An arginine stood out at the binding site of the target, a glutathione transferase from Endopterygota, offering a positive charge beside a largely nonpolar patch. The binder was an 87-residue helical minibinder. All structures and binding effects described here came from model predictions, and experiments might show otherwise.

Target sequence: MKLYVVDDGPPSLACRMTFKLLNIPFEQIEVNYNVGEHLTETYAKLNPQKEIPVLDDNGFLLSEHIAIMQYICDKYAPDSQAYPKDPTLRALVNHRLCFNMAHFYSAIAPYTLGTIYFEYPRNAVGLKRVHMALEVFEEYLKRIGKKYVVADHITIADFPLVTSMICLEGIAFPYDKFTRVKTWYETFKRENPELWAIAEGGLKVIQEIEKNPPDLSKLDHPIHPVRKTAKH

Starting binder: RETLEEVLERLAEKYGEDFARMVKDVYDYYYFQYNFWPFFSRPNSPDFFIGSDEFDEDLRDFMKEEGMTEEEIREAMREIEREFRRL

Here is the predicted structure of the unmutated complex.
Amino acid sequence: MKLYVVDDGPPSLACRMTFKLLNIPFEQIEVNYNVGEHLTETYAKLNPQKEIPVLDDNGFLLSEHIAIMQYICDKYAPDSQAYPKDPTLRALVNHRLCFNMAHFYSAIAPYTLGTIYFEYPRNAVGLKRVHMALEVFEEYLKRIGKKYVVADHITIADFPLVTSMICLEGIAFPYDKFTRVKTWYETFKRENPELWAIAEGGLKVIQEIEKNPPDLSKLDHPIHPVRKTAKH
Amino acid sequence: RETLEEVLERLAEKYGEDFARMVKDVYDYYYFQYNFWPFFSRPNSPDFFIGSDEFDEDLRDFMKEEGMTEEEIREAMREIEREFRRL
Repeated sequence: MKLYVVDDGPPSLACRMTFKLLNIPFEQIEVNYNVGEHLTETYAKLNPQKEIPVLDDNGFLLSEHIAIMQYICDKYAPDSQAYPKDPTLRALVNHRLCFNMAHFYSAIAPYTLGTIYFEYPRNAVGLKRVHMALEVFEEYLKRIGKKYVVADHITIADFPLVTSMICLEGIAFPYDKFTRVKTWYETFKRENPELWAIAEGGLKVIQEIEKNPPDLSKLDHPIHPVRKTAKH
Repeated sequence: RETLEEVLERLAEKYGEDFARMVKDVYDYYYFQYNFWPFFSRPNSPDFFIGSDEFDEDLRDFMKEEGMTEEEIREAMREIEREFRRL
């Protein structure tokens, strides 16, 4: 079973943490994001979205990190509490997975990683969106009243949210006033050191790039095609 | 067609520099959002987000936060729409 990844990519890290939690062996294949390997027609045969990660399970190709995590749980660990069968608990896991992708990560990644890779300055609009996402996540943690995002034990719902948090930590974003978010994040690190080691690897890359951002002035075809060209 | 800088200069002349800066911040946010993810081989046109419900709602929310009345917001939104057609 093969997983196509980038080292500092939050969706890739969430999939890697799922494999680690379930103790499922796989071959990790690095995609050279910085030279646009994912933008090629060869890569489009793996994923027409030209995004990372992609699972190849003996010819079964699956993109979307949420679908990959759900598939791995259902096929290889169907009785795991990481993705419970109880309809109510499973609905909450699915909810937090969707919340991260549609609201939490979608606010955080552009503000944090976008500035690092695409030279867009952080501004008041982006900051407002990140704060709104953190306020909503804080409220969900309050309402559930559990150690983790849906239960007193780890589920796959925790992983994408943890990997969104490494983007904030990587730029030294001040999230301390969101005390439930902070407590959950610190608890995850302390109680799950092997899972945290995977996310920490991505955090260190983000911290390095924030400190020493790449010189993108010479790239005619950057990682993302919109940069270096015309003023808006 | 005109540049974004030219559009923002006219908005600054009419509504002030703080207003034009707010419009630029909203524009830059959406421009980046529509071009951050790498599944496009070419930059997405600003037409994908200019005039969208979410783009307009953000502009209105910031104008409201700045203390503009509903009538002032409606007039400013019409002017922003007119100016962005010049891009």

Binder helix 2 lay across the site. Its Phe32 and Phe36 covered the patch around target Gly114 and Phe118, with Trp37 following in a loop. The target's arginine, Arg129, rested against binder Tyr29, hydrogen-bonded to Tyr30 and formed a salt bridge with Asp58. Each variant was made from, and compared with, the template, meaning the best binder so far.

The mutation M22G left the predicted stability of the complex about the same. Neither methionine nor glycine at this helix 2 position kept contact with the target, and the starting binder remained the template.

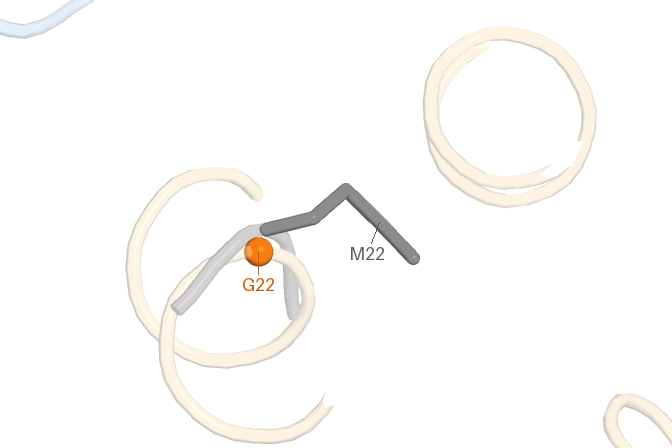
M22G is shown with no target residue near enough to draw; close-ups color the old side chain gray, the new one orange and target residues blue. The close-ups each come from a single predicted structure, whose polar contacts are dashed; a bond that most other predictions lack is treated as absent in the text.

Together, L4H, D28N and N35I were predicted to destabilize the complex greatly. Leu4 in helix 1 had no steady partner, while Asp28 and Asn35 in helix 2 only grazed target Asn123 and His224. The variant could not be placed reliably, and those faint contacts did not explain why.

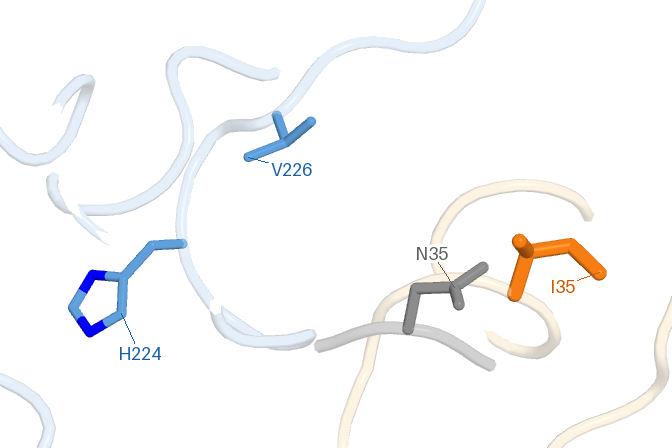
N35I is shown with target His224 and Val226.

A variant carrying V26T, F40Y and D58T was predicted to stabilize the complex and became the template. In helix 3, Thr58 replaced the salt bridge to target Arg129 with a hydrogen bond. Thr26 brushed target Val125 as valine had, and loop residue Tyr40 just reached target Pro222. No mutation could be credited alone, but the arginine apparently did not require a charged partner.

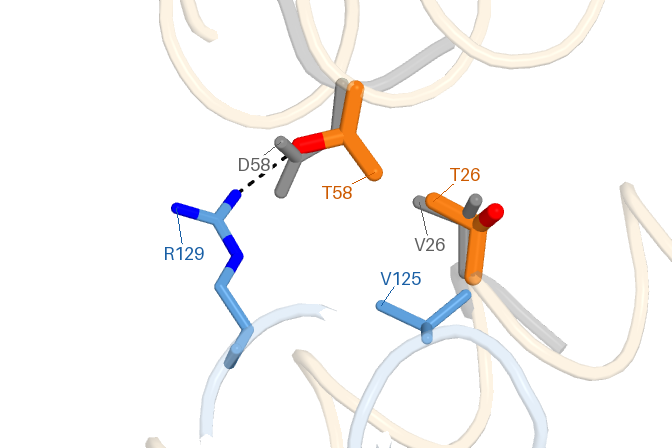
D58T and V26T are shown with target Val125 and Arg129.

Pairing E2N with Y30N was predicted to destabilize the complex. Position 2 made no lasting contact in either form, whereas Asn30 lost the tyrosine's hydrogen bond to target Arg129. Asparagine can form such bonds too, but was probably too short to span the gap.

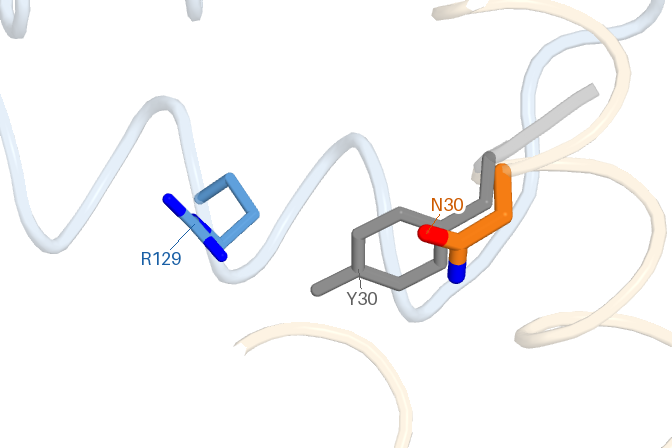
Y30N is shown with target Arg129.

For L4M, F36N and P38M, the prediction was a destabilized complex. Phe36 had covered target Ala109, Pro110, Leu113, Gly114 and Phe118, a surface that polar Asn36 largely vacated. The binder shifted, bringing its Trp37 and Met38 against target Phe118, while Met4 lay clear. Lost nonpolar packing was a plausible cause.

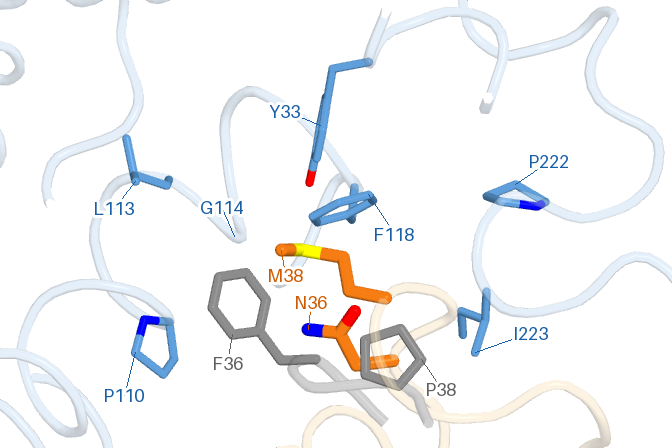
F36N and P38M are shown with target residues including Pro110, Leu113 and Phe118.

The combination of D28N, F32K and P43F was predicted to destabilize the complex severely, and no dependable binding arrangement emerged. Asp28 and loop residue Pro43 had been peripheral, but Phe32 had nestled among target Pro110, Gly114, Phe118 and Tyr120. Burying a charged lysine there would probably be costly, although D28N had also appeared in an earlier large loss.

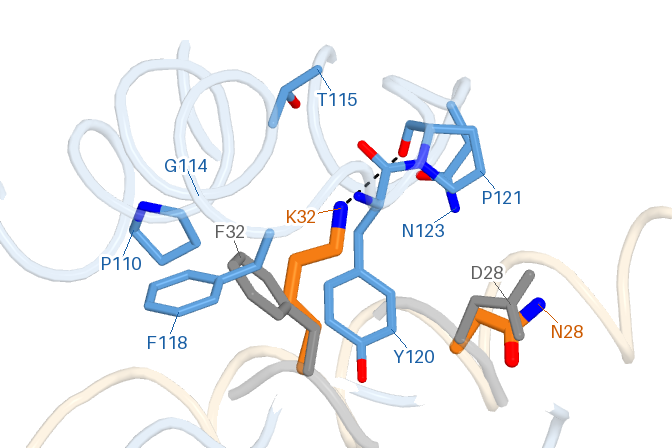
F32K and D28N are shown with target residues including Phe118, Tyr120 and Asn123.

On its own, F39G made little difference to predicted stability and was not kept. Removing the ring ended this loop position's packing against target Gln49 and Glu51. The binder moved and its Trp37 reached target Phe118, perhaps compensating.

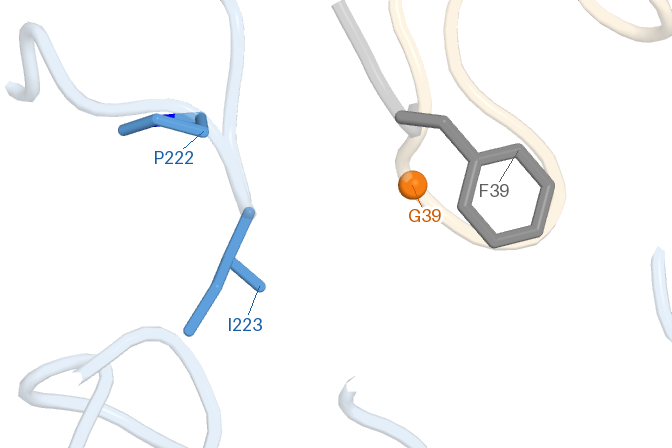
F39G is shown near target Pro222 and Ile223, with the old binder laid onto the new pose.

Combining F36V with F39G was predicted to stabilize the complex, and both were carried forward. Val36 touched target Phe118 and Pro225, giving up most of the phenylalanine's footprint, while Gly39 skimmed target Ile223. In the shifted pose, binder Trp37 gained target Leu113 and Phe118. Since F39G alone had been neutral, the gain pointed to F36V, at least alongside glycine. Valine may have made room for the tryptophan while, unlike asparagine, keeping the surface nonpolar.

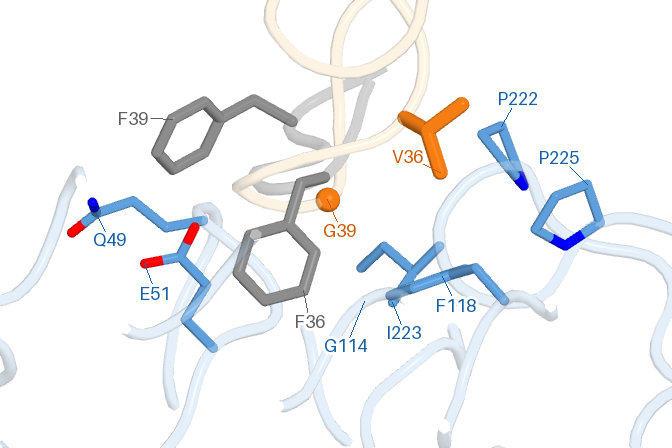
F36V and F39G are shown with target residues including Phe118, Ile223 and Pro225.

The mutations F32H and V36L were predicted to destabilize the complex. His32 retained only target Tyr120 from the phenylalanine's partners. As the binder shifted, Leu36 spread onto target Ala109 and Pro110, which binder Trp37 lost. Either the more polar ring or competition with the tryptophan could have been responsible.

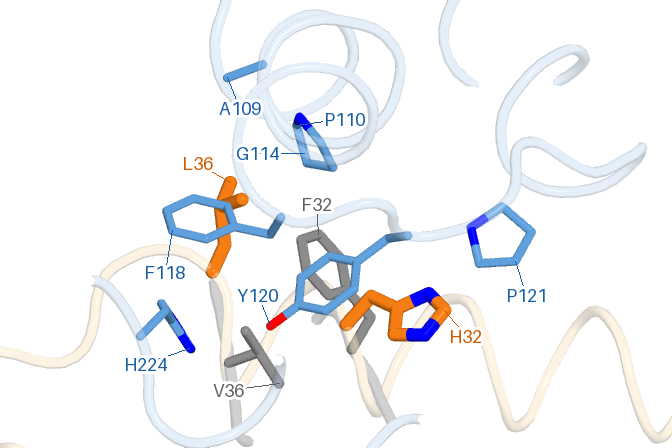
V36L and F32H are shown with target residues including Ala109, Pro110 and Tyr120.

With T3D, W37F and G39F, the modelled complex was destabilized. Phe37 held target Ala109 and Pro110 but not Leu113 or Phe118, suggesting that tryptophan's larger ring system was needed to bridge the patch. Position 3 stayed off the interface, and Phe39 scarcely met target Glu51.

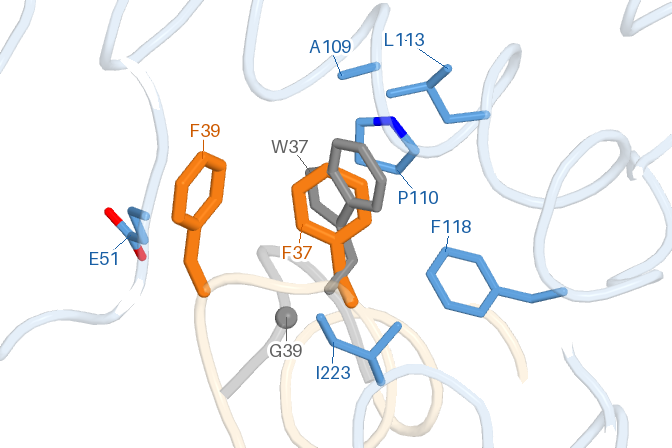
W37F and G39F are shown with target residues including Glu51, Leu113 and Phe118.

Introducing F32L, Y40N and E65K was predicted to destabilize the complex. The pose changed, and Leu32 lacked the ring's contacts with target Gly114 and Phe118. In helix 3, Lys65 put a positive charge beside target Lys128, where glutamate had formed a salt bridge. Poorer packing and repulsion may both have contributed; position 40 had no steady contact either way.

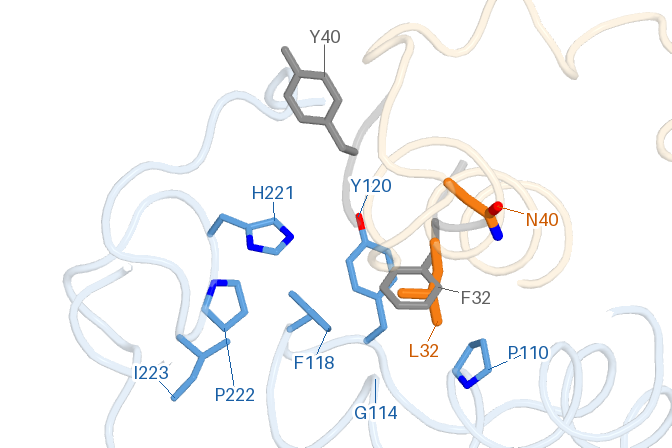
F32L and Y40N are shown with target residues including Pro110, Phe118 and Tyr120.

A variant with L4S and Y29M was predicted to destabilize the complex sharply, leaving its placement uncertain. Leu4 had by then rested on target His232, and Tyr29 on target Val125, Gly126 and Arg129. Flexible methionine may have been a poor substitute for a flat ring against that helix, though its effect was not separated from the serine's.

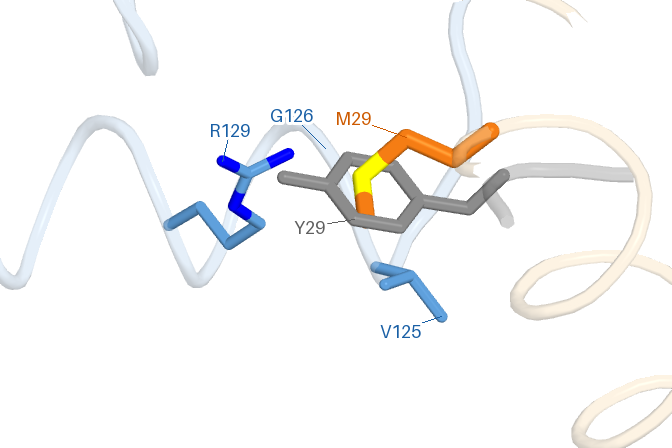
Y29M is shown with target Val125, Gly126 and Arg129.

The single mutation Q33M was predicted to stabilize the complex and entered the template. Gln33 in helix 2 had only brushed target Ser106 and Pro110, whereas methionine packed against the proline. A nonpolar chain of similar length probably suited that hydrocarbon ring better than an amide did.

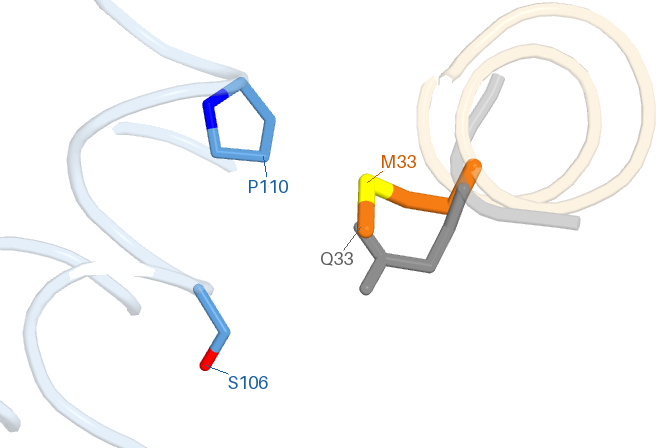
Q33M is shown with target Ser106 and Pro110.

When F32Y, N35R and W37I were combined, strong destabilization was predicted. Ile37 lost all the tryptophan's packing, and the binder shifted. Tyr32 left target Pro110, Gly114 and Phe118 to lie against Tyr120 and Pro121. Although binder Arg35 gained target Tyr120, this seemingly could not make up for uncovering the nonpolar patch.

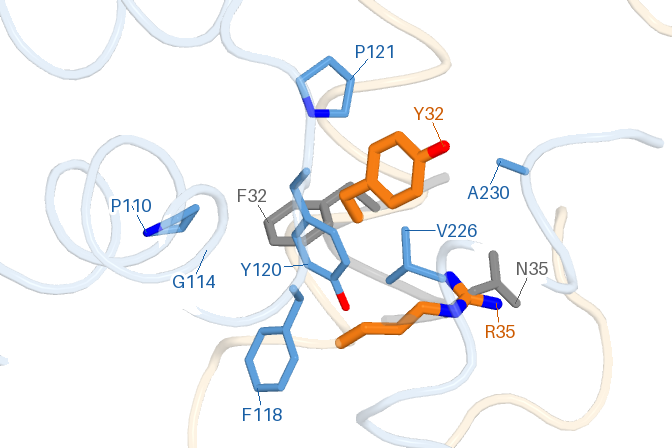
F32Y and N35R are shown with target residues including Phe118, Tyr120 and Pro121.

The set T26Y, D28E and F32M was predicted to destabilize the complex by a wide margin. Tyr26 gained packing on target Val125, but binder Phe62 lost both that residue and target Lys128, possibly through crowding. Met32 missed target Gly114 and Phe118, as leucine had, and Glu28 remained marginal. The damage may therefore have involved both parts of the site.

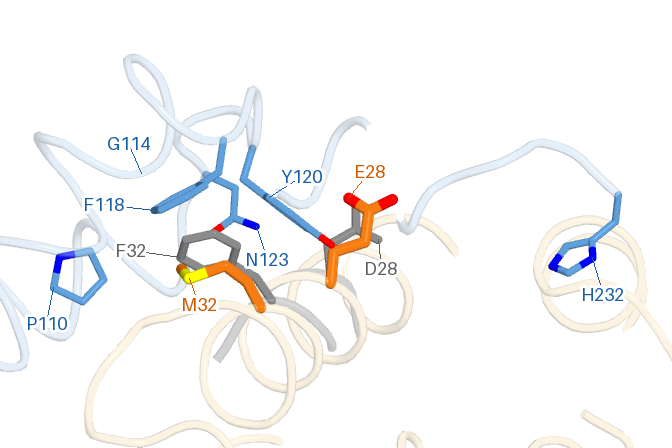
F32M and D28E are shown with target residues including Gly114, Phe118 and Tyr120.

Jointly, F48A, D56N and E65D were predicted to stabilize the complex, giving a new template. Asp65 preserved the salt bridge to target Lys128, while loop position 48 and helix 3 position 56 had no steady target contact before or after. The contacts did not account for the gain.

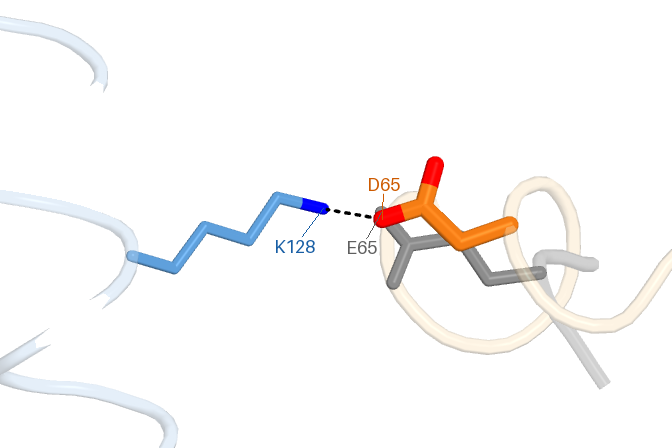
E65D is shown with target Lys128.

For Y29Q with F62I, the prediction was a heavily destabilized complex. Gln29 still touched target Val125 and Gly126 but lost the tyrosine's packing and hydrogen bond with target Arg129. In helix 3, Ile62 kept target Lys128 but no longer reached Ala124 or Val125. The aromatic rings had probably covered this target helix more fully.

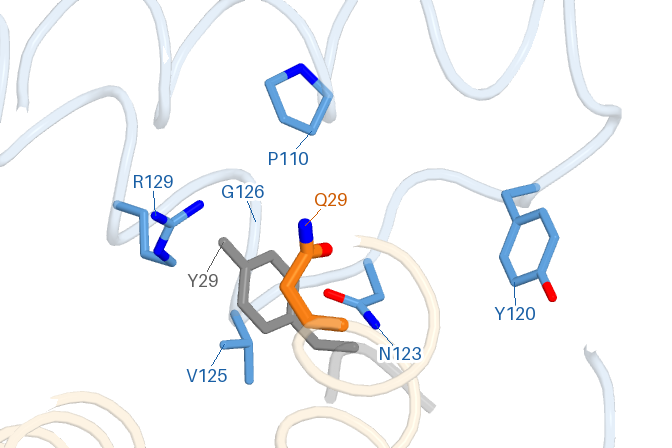
Y29Q is shown with target residues including Val125, Gly126 and Arg129.

With M22G, E70P and R86K, predicted stability was essentially unchanged, and the template stood. None of these positions, in helices 2 and 4, held the target directly. Binder Val36 and Phe62 lost some packing without evident cost, a caution against reading too much into any one contact.

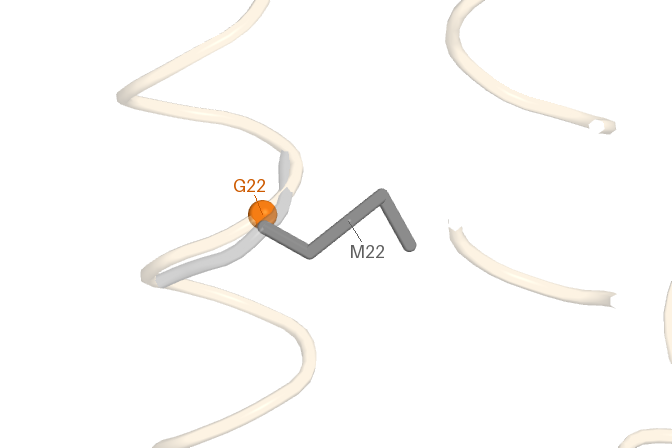
M22G is shown with no target residue close enough to draw.

The best design overall thus carried V26T, Q33M, F36V, F39G, F40Y, F48A, D56N, D58T and E65D. Its interface was modelled with confidence, and its complex was predicted to be far more stable than the starting one.

Final binder: RETLEEVLERLAEKYGEDFARMVKDTYDYYYFMYNVWPGYSRPNSPDAFIGSDEFNETLRDFMKDEGMTEEEIREAMREIEREFRRL

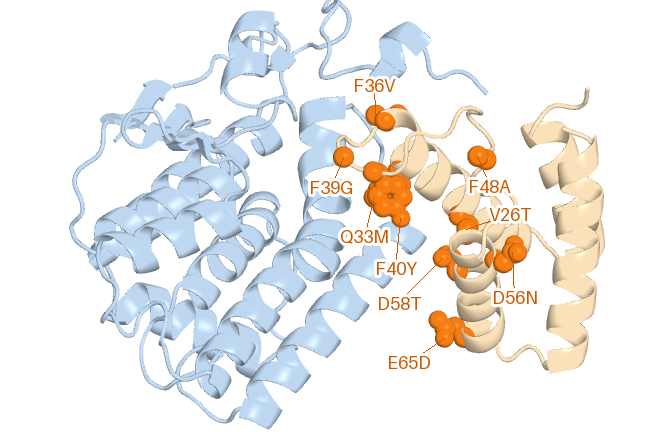
The final complex is shown with the target pale blue, the binder pale orange and side chains that differ from the start as orange spheres.

The predictions favored a binder that covered the target's nonpolar patch, from Ala109 to Tyr120, with phenylalanine at position 32 and tryptophan at 37, supported by methionine at 33 and a compact valine at 36. Along the neighboring target helix, they favored binder tyrosines at 29 and 30 reaching target Arg129, phenylalanine at 62 over target Val125, and an acidic residue at 65 facing target Lys128. A charge at binder position 58 appeared dispensable.

The changes to avoid, inferred from variants with several mutations, were replacing those aromatic residues, placing a polar or bulkier side chain at binder position 36, and setting a positive charge against target Lys128.